# A nanobody against Peptidase M15

A loop phenylalanine offered its aromatic ring at the binding site on Peptidase M15 from Bacteroidales. The site also included a tyrosine, several charged side chains and a hydrophobic stretch of helix.

Target sequence: MNPFPVREPEREKLSEHFTITEMSRSATAIRHGWDNKPTELAVVNLRLLCENVLEPLRRRFGVLRITSGYRSKKVNEAVGGAEFSQHLYGEAADIFVPNAEVGKKMFDFIRQTLPYDQLIYECRRRDNAQWIHVSYSIEHLRRQHFMHYEMPDNSAKALRKVG

Starting nanobody (VHH): QVQLQESGGGLVQPGGSLRLSCAASGFTFSDYAMNWVRQAPGEGREWVSSIIGSGDSTYYADSVKGRFTIARDNVKNTLYLLMDSLKSDDTAVYYCARRNLYGGYLTEPGWSWGQGTQVTVSS

Folding the sequences together gives this model.
Amino acid sequence: MNPFPVREPEREKLSEHFTITEMSRSATAIRHGWDNKPTELAVVNLRLLCENVLEPLRRRFGVLRITSGYRSKKVNEAVGGAEFSQHLYGEAADIFVPNAEVGKKMFDFIRQTLPYDQLIYECRRRDNAQWIHVSYSIEHLRRQHFMHYEMPDNSAKALRKVG
Amino acid sequence: QVQLQESGGGLVQPGGSLRLSCAASGFTFSDYAMNWVRQAPGEGREWVSSIIGSGDSTYYADSVKGRFTIARDNVKNTLYLLMDSLKSDDTAVYYCARRNLYGGYLTEPGWSWGQGTQVTVSS
């Protein structure tokens, strides 16, 4: 047995069920050969997001598929993210939604019971991909929420606020 | 206009202590989390510590944990960094920083920075 392991599991852990690897995984970074390693501040923010939002959500709904967490500047630019997106600071995660029924239940649970800064239900109409964008920030918890139907086809609904 | 002015840097021997101050004006200080960030010669900026608006929660980079203490005085609108057990690796310009947040949807804030104060740790 190697008495001096190269990597300790607990240095990788953000919370009970989430790791830095999972929250920084990026197909875009892999495709381009880019590093997507979070900064120390982003790790602090990711830990808070995981502890305050993702762990409670996981306890209610089971294993979550995180499609995007931390984004380096290069990754964020490549995916068309905003210049100062909360993903750049480890404050946000995009959570896969398998169908509208589950998505609504997840969205409503977060909105009604958890702390958050932004909460957005996203639906991409061309392929029906759905996800939830949620953020947590030590600076401010604005509790802003809405549904966003991206790239509507001829039958698509406009952006709606959920009160 | 947001203004941040750092002071308290200087030359100190390894194992020594310093207290940095940041005078803040142009905004409601107690509404904002505040940060210390440092930059060593030829390197990028490195986050050091953060404190929430109320002062109730503090966060530290692993490299400074147990040696540095962040504090704020919301009456005097001043942020502090108490540095103990200083090492040569702590030599850097130290910046006080605030993240800019705006209330509108899709508004993406930047950062406000001070001019920095030099800390030099050498024997």
């Amino acid at each position: 047995m190697n008495p001096f392991p190269v990597r300790e599991p607990e240095r990788e852990k953000l919370s009970e069920h989430f790791t830095i690897t999972e929250m920084s995984r990026s197909a875009t970074a892999i495709r381009h050969g880019w590093d997507n390693k979070p900064t120390e501040l982003a790790v602090v923010n990711l830990r808070l997001l995981c502890e305050n939002v993702l762990e409670p959500l996981r306890r209610r709904f089971g294993v979550l598929r995180i499609t995007s967490g931390y984004r380096s500047k290069k990754v964020n630019e490549a995916v068309g993210g905003a210049e100062f997106s909360q993903h750049l600071y480890g404050e946000a995660a995009d959570i896969f939604v398998p169908n509208a029924e589950v998505g609504k239940k997840m969205f409503d649970f977060i909105r009604q019971t958890l702390p958050y800064d932004q909460l957005i239900y996203e639906c991409r109409r061309r392929d029906n991909a759905q996800w939830i964008h949620v953020s947590y920030s030590i600076e401010h918890l604005r509790r802003q929420h809405f549904m966003h139907y991206e790239m509507p086809d001829n039958s698509a609904k406009a952006l709606r606020k959920v009160g | 206009q947001v203004q941040l002015q750092e002071s308290g840097g200087g030359l100190v021997q390894p194992g020594g202590s310093l207290r940095l101050s940041c005078a803040a004006s142009g905004f409601t200080f107690s509404d904002y989390a505040m940060n210390w960030v440092r930059q060593a010669p030829g390197e990028g900026r490195e986050w050091v510590s953060s404190i929430i608006g109320s002062g109730d929660s503090t966060y530290y980079a692993d490299s400074v944990k147990g040696r540095f203490t962040i504090a704020r005085d919301n009456v005097k609108n001043t942020l502090y960094l108490l540095m103990d057990s200083l090492k040569s690796d702590d030599t850097a310009v130290y910046y006080c920083a605030r993240r800019n947040l705006y209330g509108g949807y899709l508004t993406e804030p930047g950062w406000s920075w001070g001019q920095g104060t030099q800390v030099t740790v050498s024997s």

Every structure and outcome here was computed, and none was checked by experiment. Numbering runs sequentially along each chain and follows no antibody scheme.

At the start, the binder's framework W47 and CDR2 Y59 covered the target helix bearing L41, V44 and L48. Binder A33 and I52 met the target loop around I138, while CDR3 reached target F84, Y89, E91, H140 and F146.

## CDR1 and the span of CDR3

The first candidate carried Y32->V + Y102->N, and the predicted outcome for binding was essentially no change. Y32 in CDR1 had only grazed target E139, as Y102 in CDR3 had grazed target R142. Neither replacement held a contact, but there seemed little to lose. The starting design remained the running best.

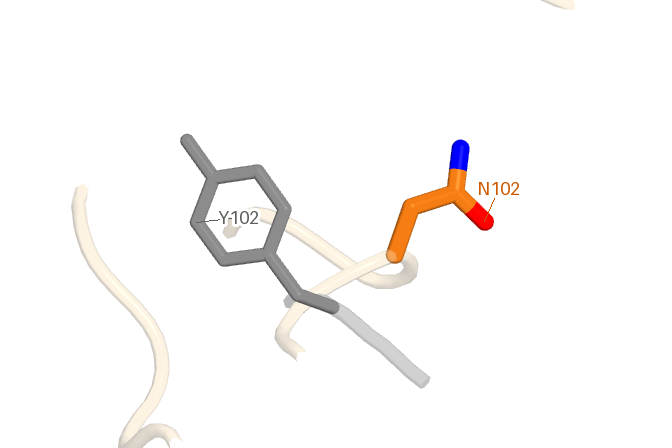
Y102->N, with no target residue near enough to draw; close-ups show old side chains in gray, new ones in orange and target residues in blue. Here and below, any dashes link polar atoms that lie close in one sampled model; the description keeps to bonds found in a majority of the models.

Within CDR3, Y105->T + E108->H did not appreciably alter predicted affinity. Threonine still rested on target F146, while histidine gave up the glutamate's packing against target F84. Neither original side chain appeared essential.

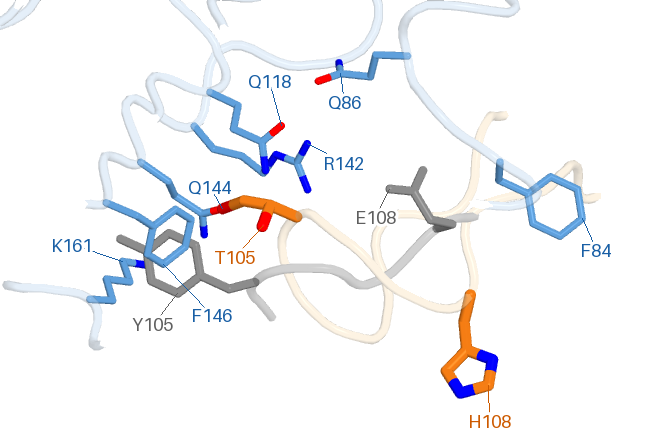
Y105->T + E108->H, with target residues including F84, R142 and F146.

For L101->H + Y105->F + W111->I, modelled binding was steady. Position 101 lost target E139 and H140, and position 111 lost target Y89. The phenylalanine kept target F146 and added L159, hydrophobic packing that may have offset those losses.

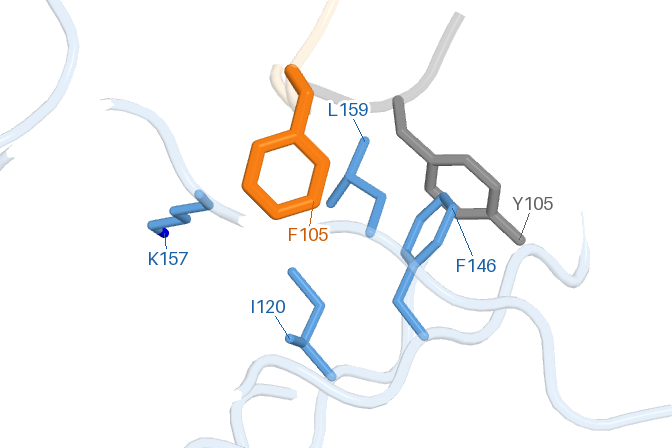
Y105->F near target I120, F146 and L159, with the old binder overlaid on the new pose.

## The base of CDR3 and neighbouring CDR2

Relative to the running best, R99->A + G104->A + P109->V greatly reduced predicted binding. R99 had lain against target Y89 and formed a salt bridge with target E91, whereas G104 and P109 made only glancing contacts. No reliable complex emerged. The lost charge pair was a plausible cause, though replacing glycine and proline could also have reshaped the loop.

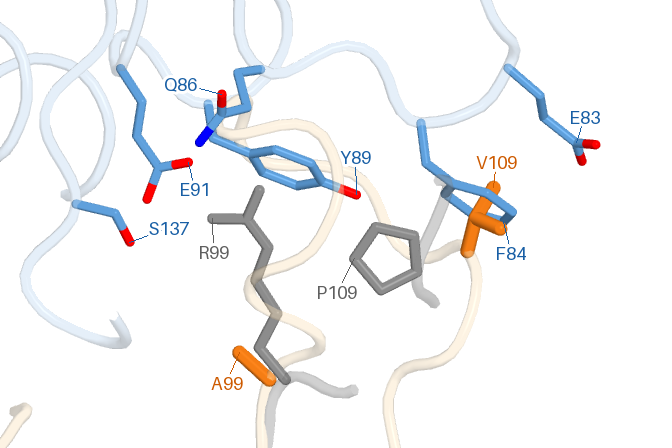
R99->A + P109->V placed on the earlier pose, near target F84, Y89 and E91.

The binder next received S50->L + R99->W, and the result was a steep decline in computed binding. S50 in CDR2 had sat lightly against target L41 and I138. Leucine added bulk there, and tryptophan offered no charge for target E91, but the binder's placement was too uncertain to separate these effects.

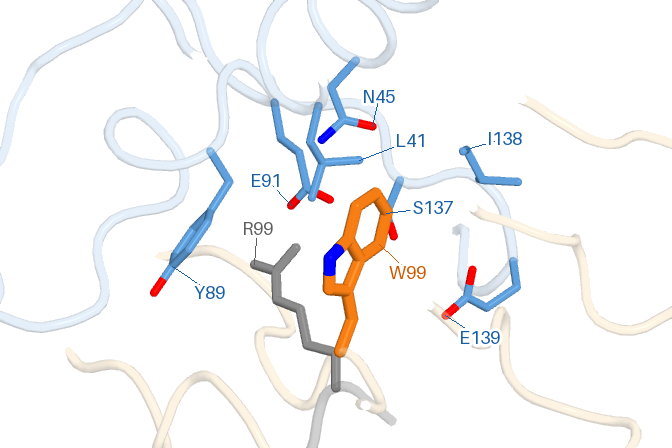
R99->W among target residues including Y89, E91 and E139.

The R99->I + Y105->F substitutions sharply decreased predicted affinity, leaving no dependable binding geometry. Phenylalanine at 105 had been tolerated against target F146 in an earlier candidate, so suspicion fell on isoleucine, which could not replace the arginine's salt bridge.

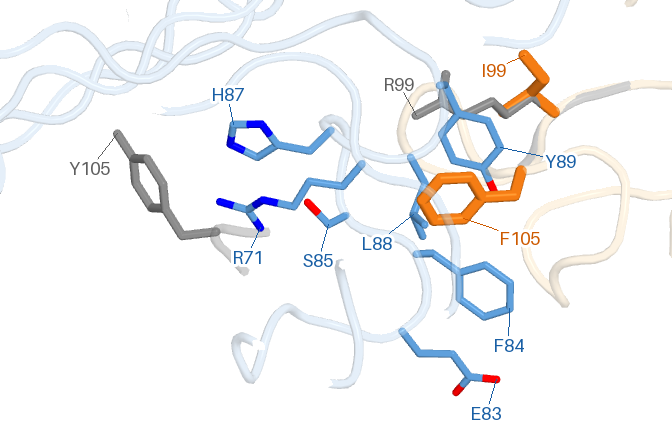
R99->I + Y105->F placed on the earlier pose, with target residues including F84, H87 and Y89.

For S50->F + I52->S + Y105->I, expected binding was much lower, and the complex could not be modelled with confidence. I52 had packed against target I138, and Y105 against target F146. A small polar serine may have weakened the former contact, or a ring at 50 may have crowded the interface.

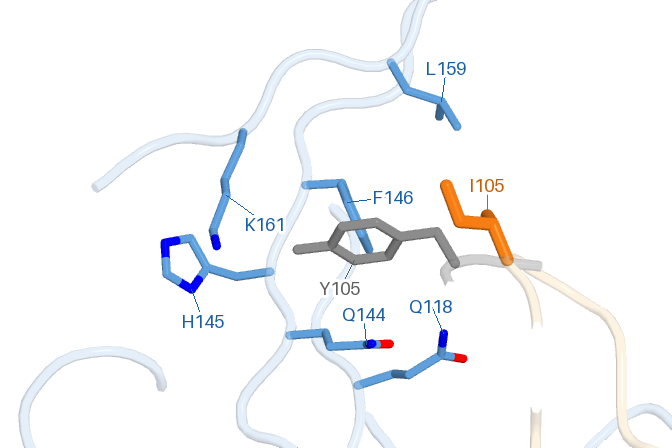
Y105->I, with target residues including Q144, F146 and L159.

What S50->G + R99->N + G103->Y did to predicted binding was reduce it severely, with no trustworthy structure to inspect. Asparagine was short and neutral where arginine had paired with target E91. Tyrosine also replaced a flexible glycine whose backbone had hydrogen-bonded to target Q144.

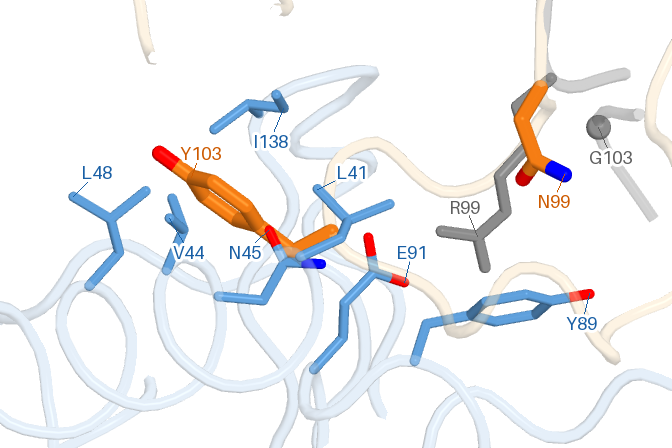
R99->N + G103->Y placed on the earlier pose, near target L41, Y89, E91 and I138.

Another candidate introduced R99->M + E108->L, and the modelled outcome was a large decline. Methionine resembled the arginine's long stem but lacked its charge, and leucine replaced the glutamate that had rested on target F84. The binder found no convincing position, suggesting that hydrophobicity could not stand in for the salt bridge.

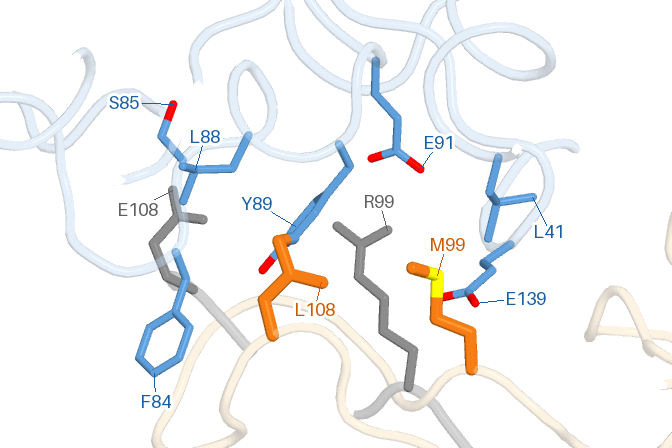
R99->M + E108->L, with target residues including F84, Y89 and E91.

## CDR3 opposite target F84, Y89 and E91

Within CDR3, Y105->R + E108->K increased predicted affinity. The old packing against target F146 and F84 disappeared, and neither new residue found a stable partner, so the contacts did not explain the gain. Extra positive charge may have suited a site with several glutamates. This candidate became the running best.

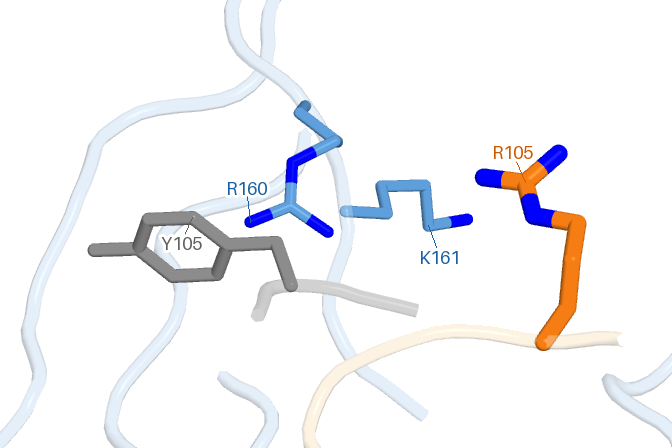
Y105->R near target R160 and K161, with the old binder overlaid on the new pose.

For R99->Y + L101->G, computed binding was far lower than for the new running best, and the docking was unresolved. R99 had paired with target E91 and packed against Y89 and E139, while binder L101 had covered target E139 and H140. The substitutions removed both the charge and the leucine's packing surface.

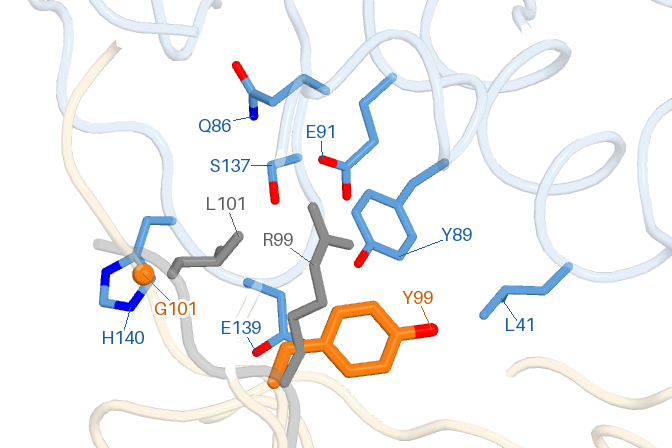
R99->Y + L101->G placed on the earlier pose, near target E91, E139 and H140.

Relative to the running best, G53->K + G110->D improved predicted binding, and both were carried forward. G110 had only brushed target F84 and Y89. Aspartate packed against both and hydrogen-bonded to Y89, whose hydroxyl is a natural partner for a carboxylate. Position 53 in CDR2 had no lasting contact before or after, making D110 the likelier contributor, though it was not tried alone. The binder also shifted, and its A33 left target I138.

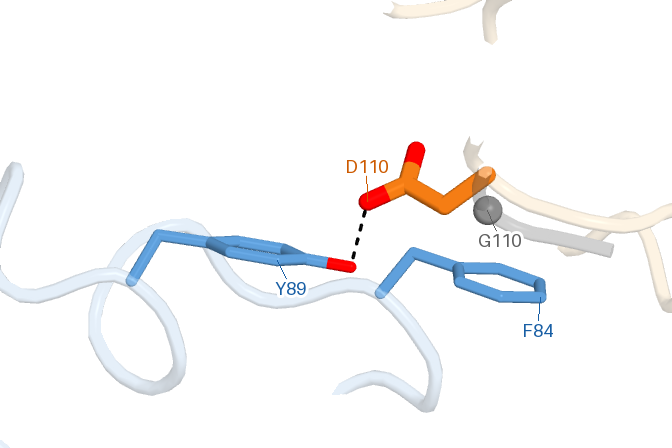
G110->D beside target F84 and Y89.

The binder was then given N35->D + R99->E + R105->N, and predicted binding fell steeply. N35 in CDR1 had hydrogen-bonded to target E139, and R105 had just reached target E83. No credible complex formed, perhaps because the new acids at 35 and 99 would have faced target E139 and E91 and been repelled.

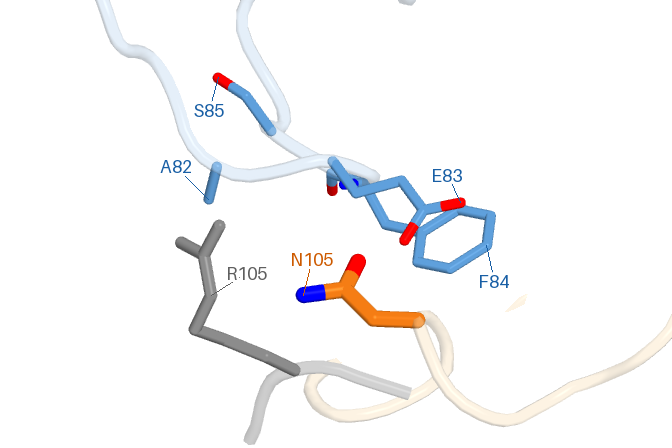
R105->N placed on the earlier pose, near target A82, E83, F84 and S85.

The L101->P + Y102->V + P109->R substitutions greatly increased predicted affinity and entered the running best. In a shifted pose, proline kept the leucine's contact with target H140. Valine retained the tyrosine's packing on target F84, added Y89 and made a backbone hydrogen bond to target R142. R109 merely skimmed F84, where P109 had held no contact.

Elsewhere, binder G103 gained a backbone-to-backbone hydrogen bond with target F84, binder T107 settled against that same residue, and R99 left target Y89. A rigid proline beside a branched valine may have favored this loop shape, but no single substitution could be credited.

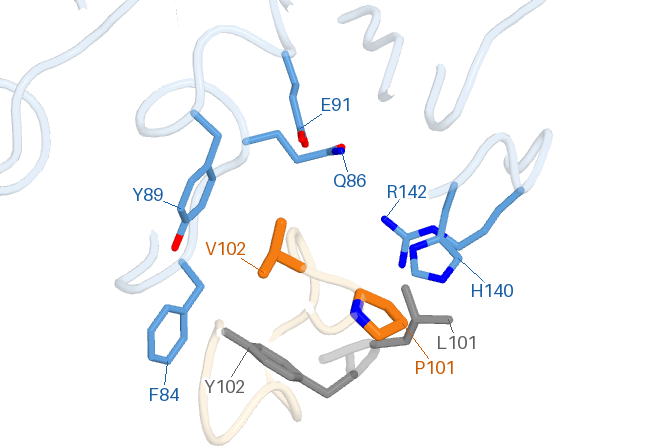
L101->P + Y102->V near target F84, Y89, H140 and R142, with the old binder overlaid on the new pose.

## The aromatic pair and the target's E139 loop

For Y32->W + V102->I, modelled binding was about level, and neither substitution was kept. Isoleucine preserved the valine's contacts and reached target Q86, while binder W111 gained packing and a hydrogen bond with target Y89. Tryptophan at 32 lost the tyrosine's contact with target H140, possibly cancelling those gains.

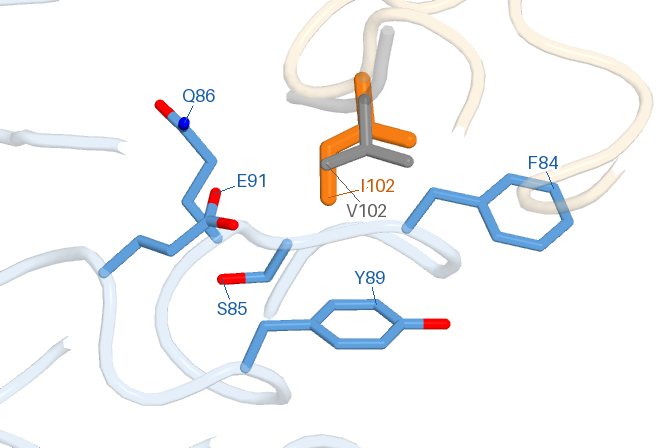
V102->I, with target residues including F84, Q86 and Y89.

What G103->V + D110->G did to expected binding was reduce it greatly. Position 103 lost its backbone bond to target F84, and position 110 lost its hydrogen bond to target Y89 and most of its packing. Binder V102 also came away from both rings. New contacts from binder N35, I52 and R99 apparently could not compensate.

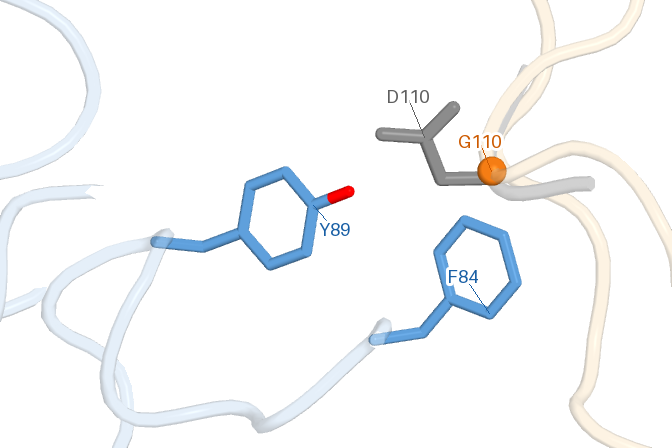
D110->G beside target F84 and Y89.

A further candidate carried A33->V + R99->L + T107->S, and the predicted outcome was a large decline. Valine added target I138 to the alanine's E139 contact, while leucine kept E139 but lost the salt bridge to target E91. Serine left target F84 for Q86 and a hydrogen bond with R142. As the pose shifted, CDR3 gained target Q118, Q144 and F146, but its P101 and V102 lost their packing, seemingly a poor exchange.

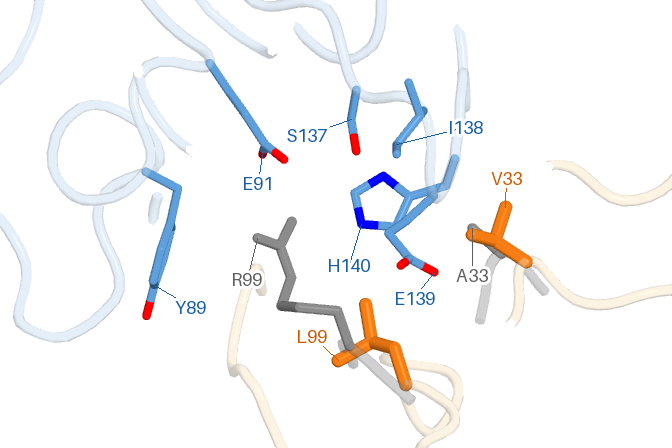
A33->V + R99->L, with target residues including E91, I138 and E139.

Within the binder, A33->Y + T107->L strongly decreased computed affinity. Tyrosine reached target I138 as well as E139, and leucine stayed on target F84. Although binder K53 and R99 gained contacts, R99 left target E139, P101 left target H140 and V102 left target F84. The added bulk may have nudged CDR3 out of place.

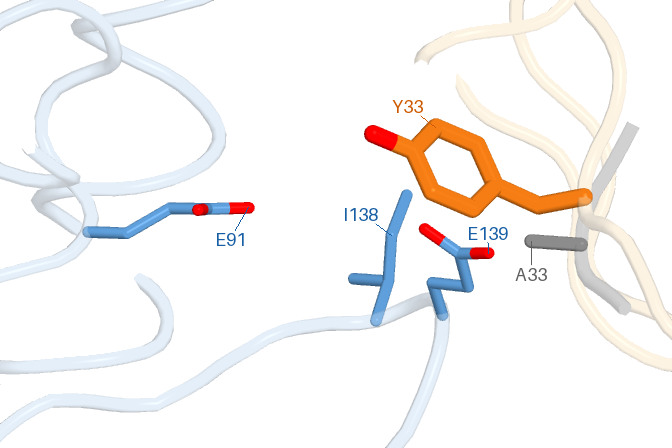
A33->Y beside target E91, I138 and E139.

## The whole interface

The best design overall carried G53->K + L101->P + Y102->V + Y105->R + E108->K + P109->R + G110->D. It was predicted to bind far better than the start, with a confidently modelled interface.

Final nanobody: QVQLQESGGGLVQPGGSLRLSCAASGFTFSDYAMNWVRQAPGEGREWVSSIIKSGDSTYYADSVKGRFTIARDNVKNTLYLLMDSLKSDDTAVYYCARRNPVGGRLTKRDWSWGQGTQVTVSS

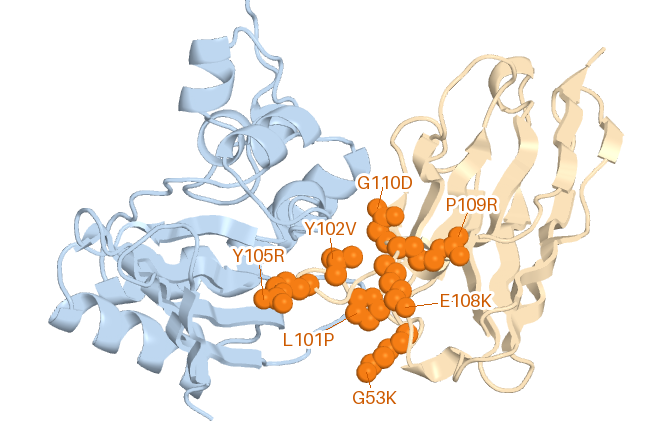
The final complex, with the target in pale blue, the binder in pale orange and side chains that differ from the start as orange spheres.

The predictions favored a binder that paired target E91 with an arginine at 99. Every candidate that replaced it fared far worse, although each also carried other substitutions. They also favored a CDR3 gathered around target F84 and Y89: valine or isoleucine at 102, glycine at 103 for a backbone hydrogen bond, and aspartate at 110 to engage the tyrosine. Binder T107 added packing on F84, while P101 and Y32 met target H140. The binder's aromatic W47 and Y59 covered the target's hydrophobic helix, but were never varied.

Binder positions 105 and 108 accepted several side chains, including a favorable basic pair. The changes to avoid, all inferred from combined substitutions, were removing the charge at 99, placing acids opposite target E91 and E139, enlarging binder A33, S50 or G103, and giving up the hold on the target's aromatic pair for contacts elsewhere.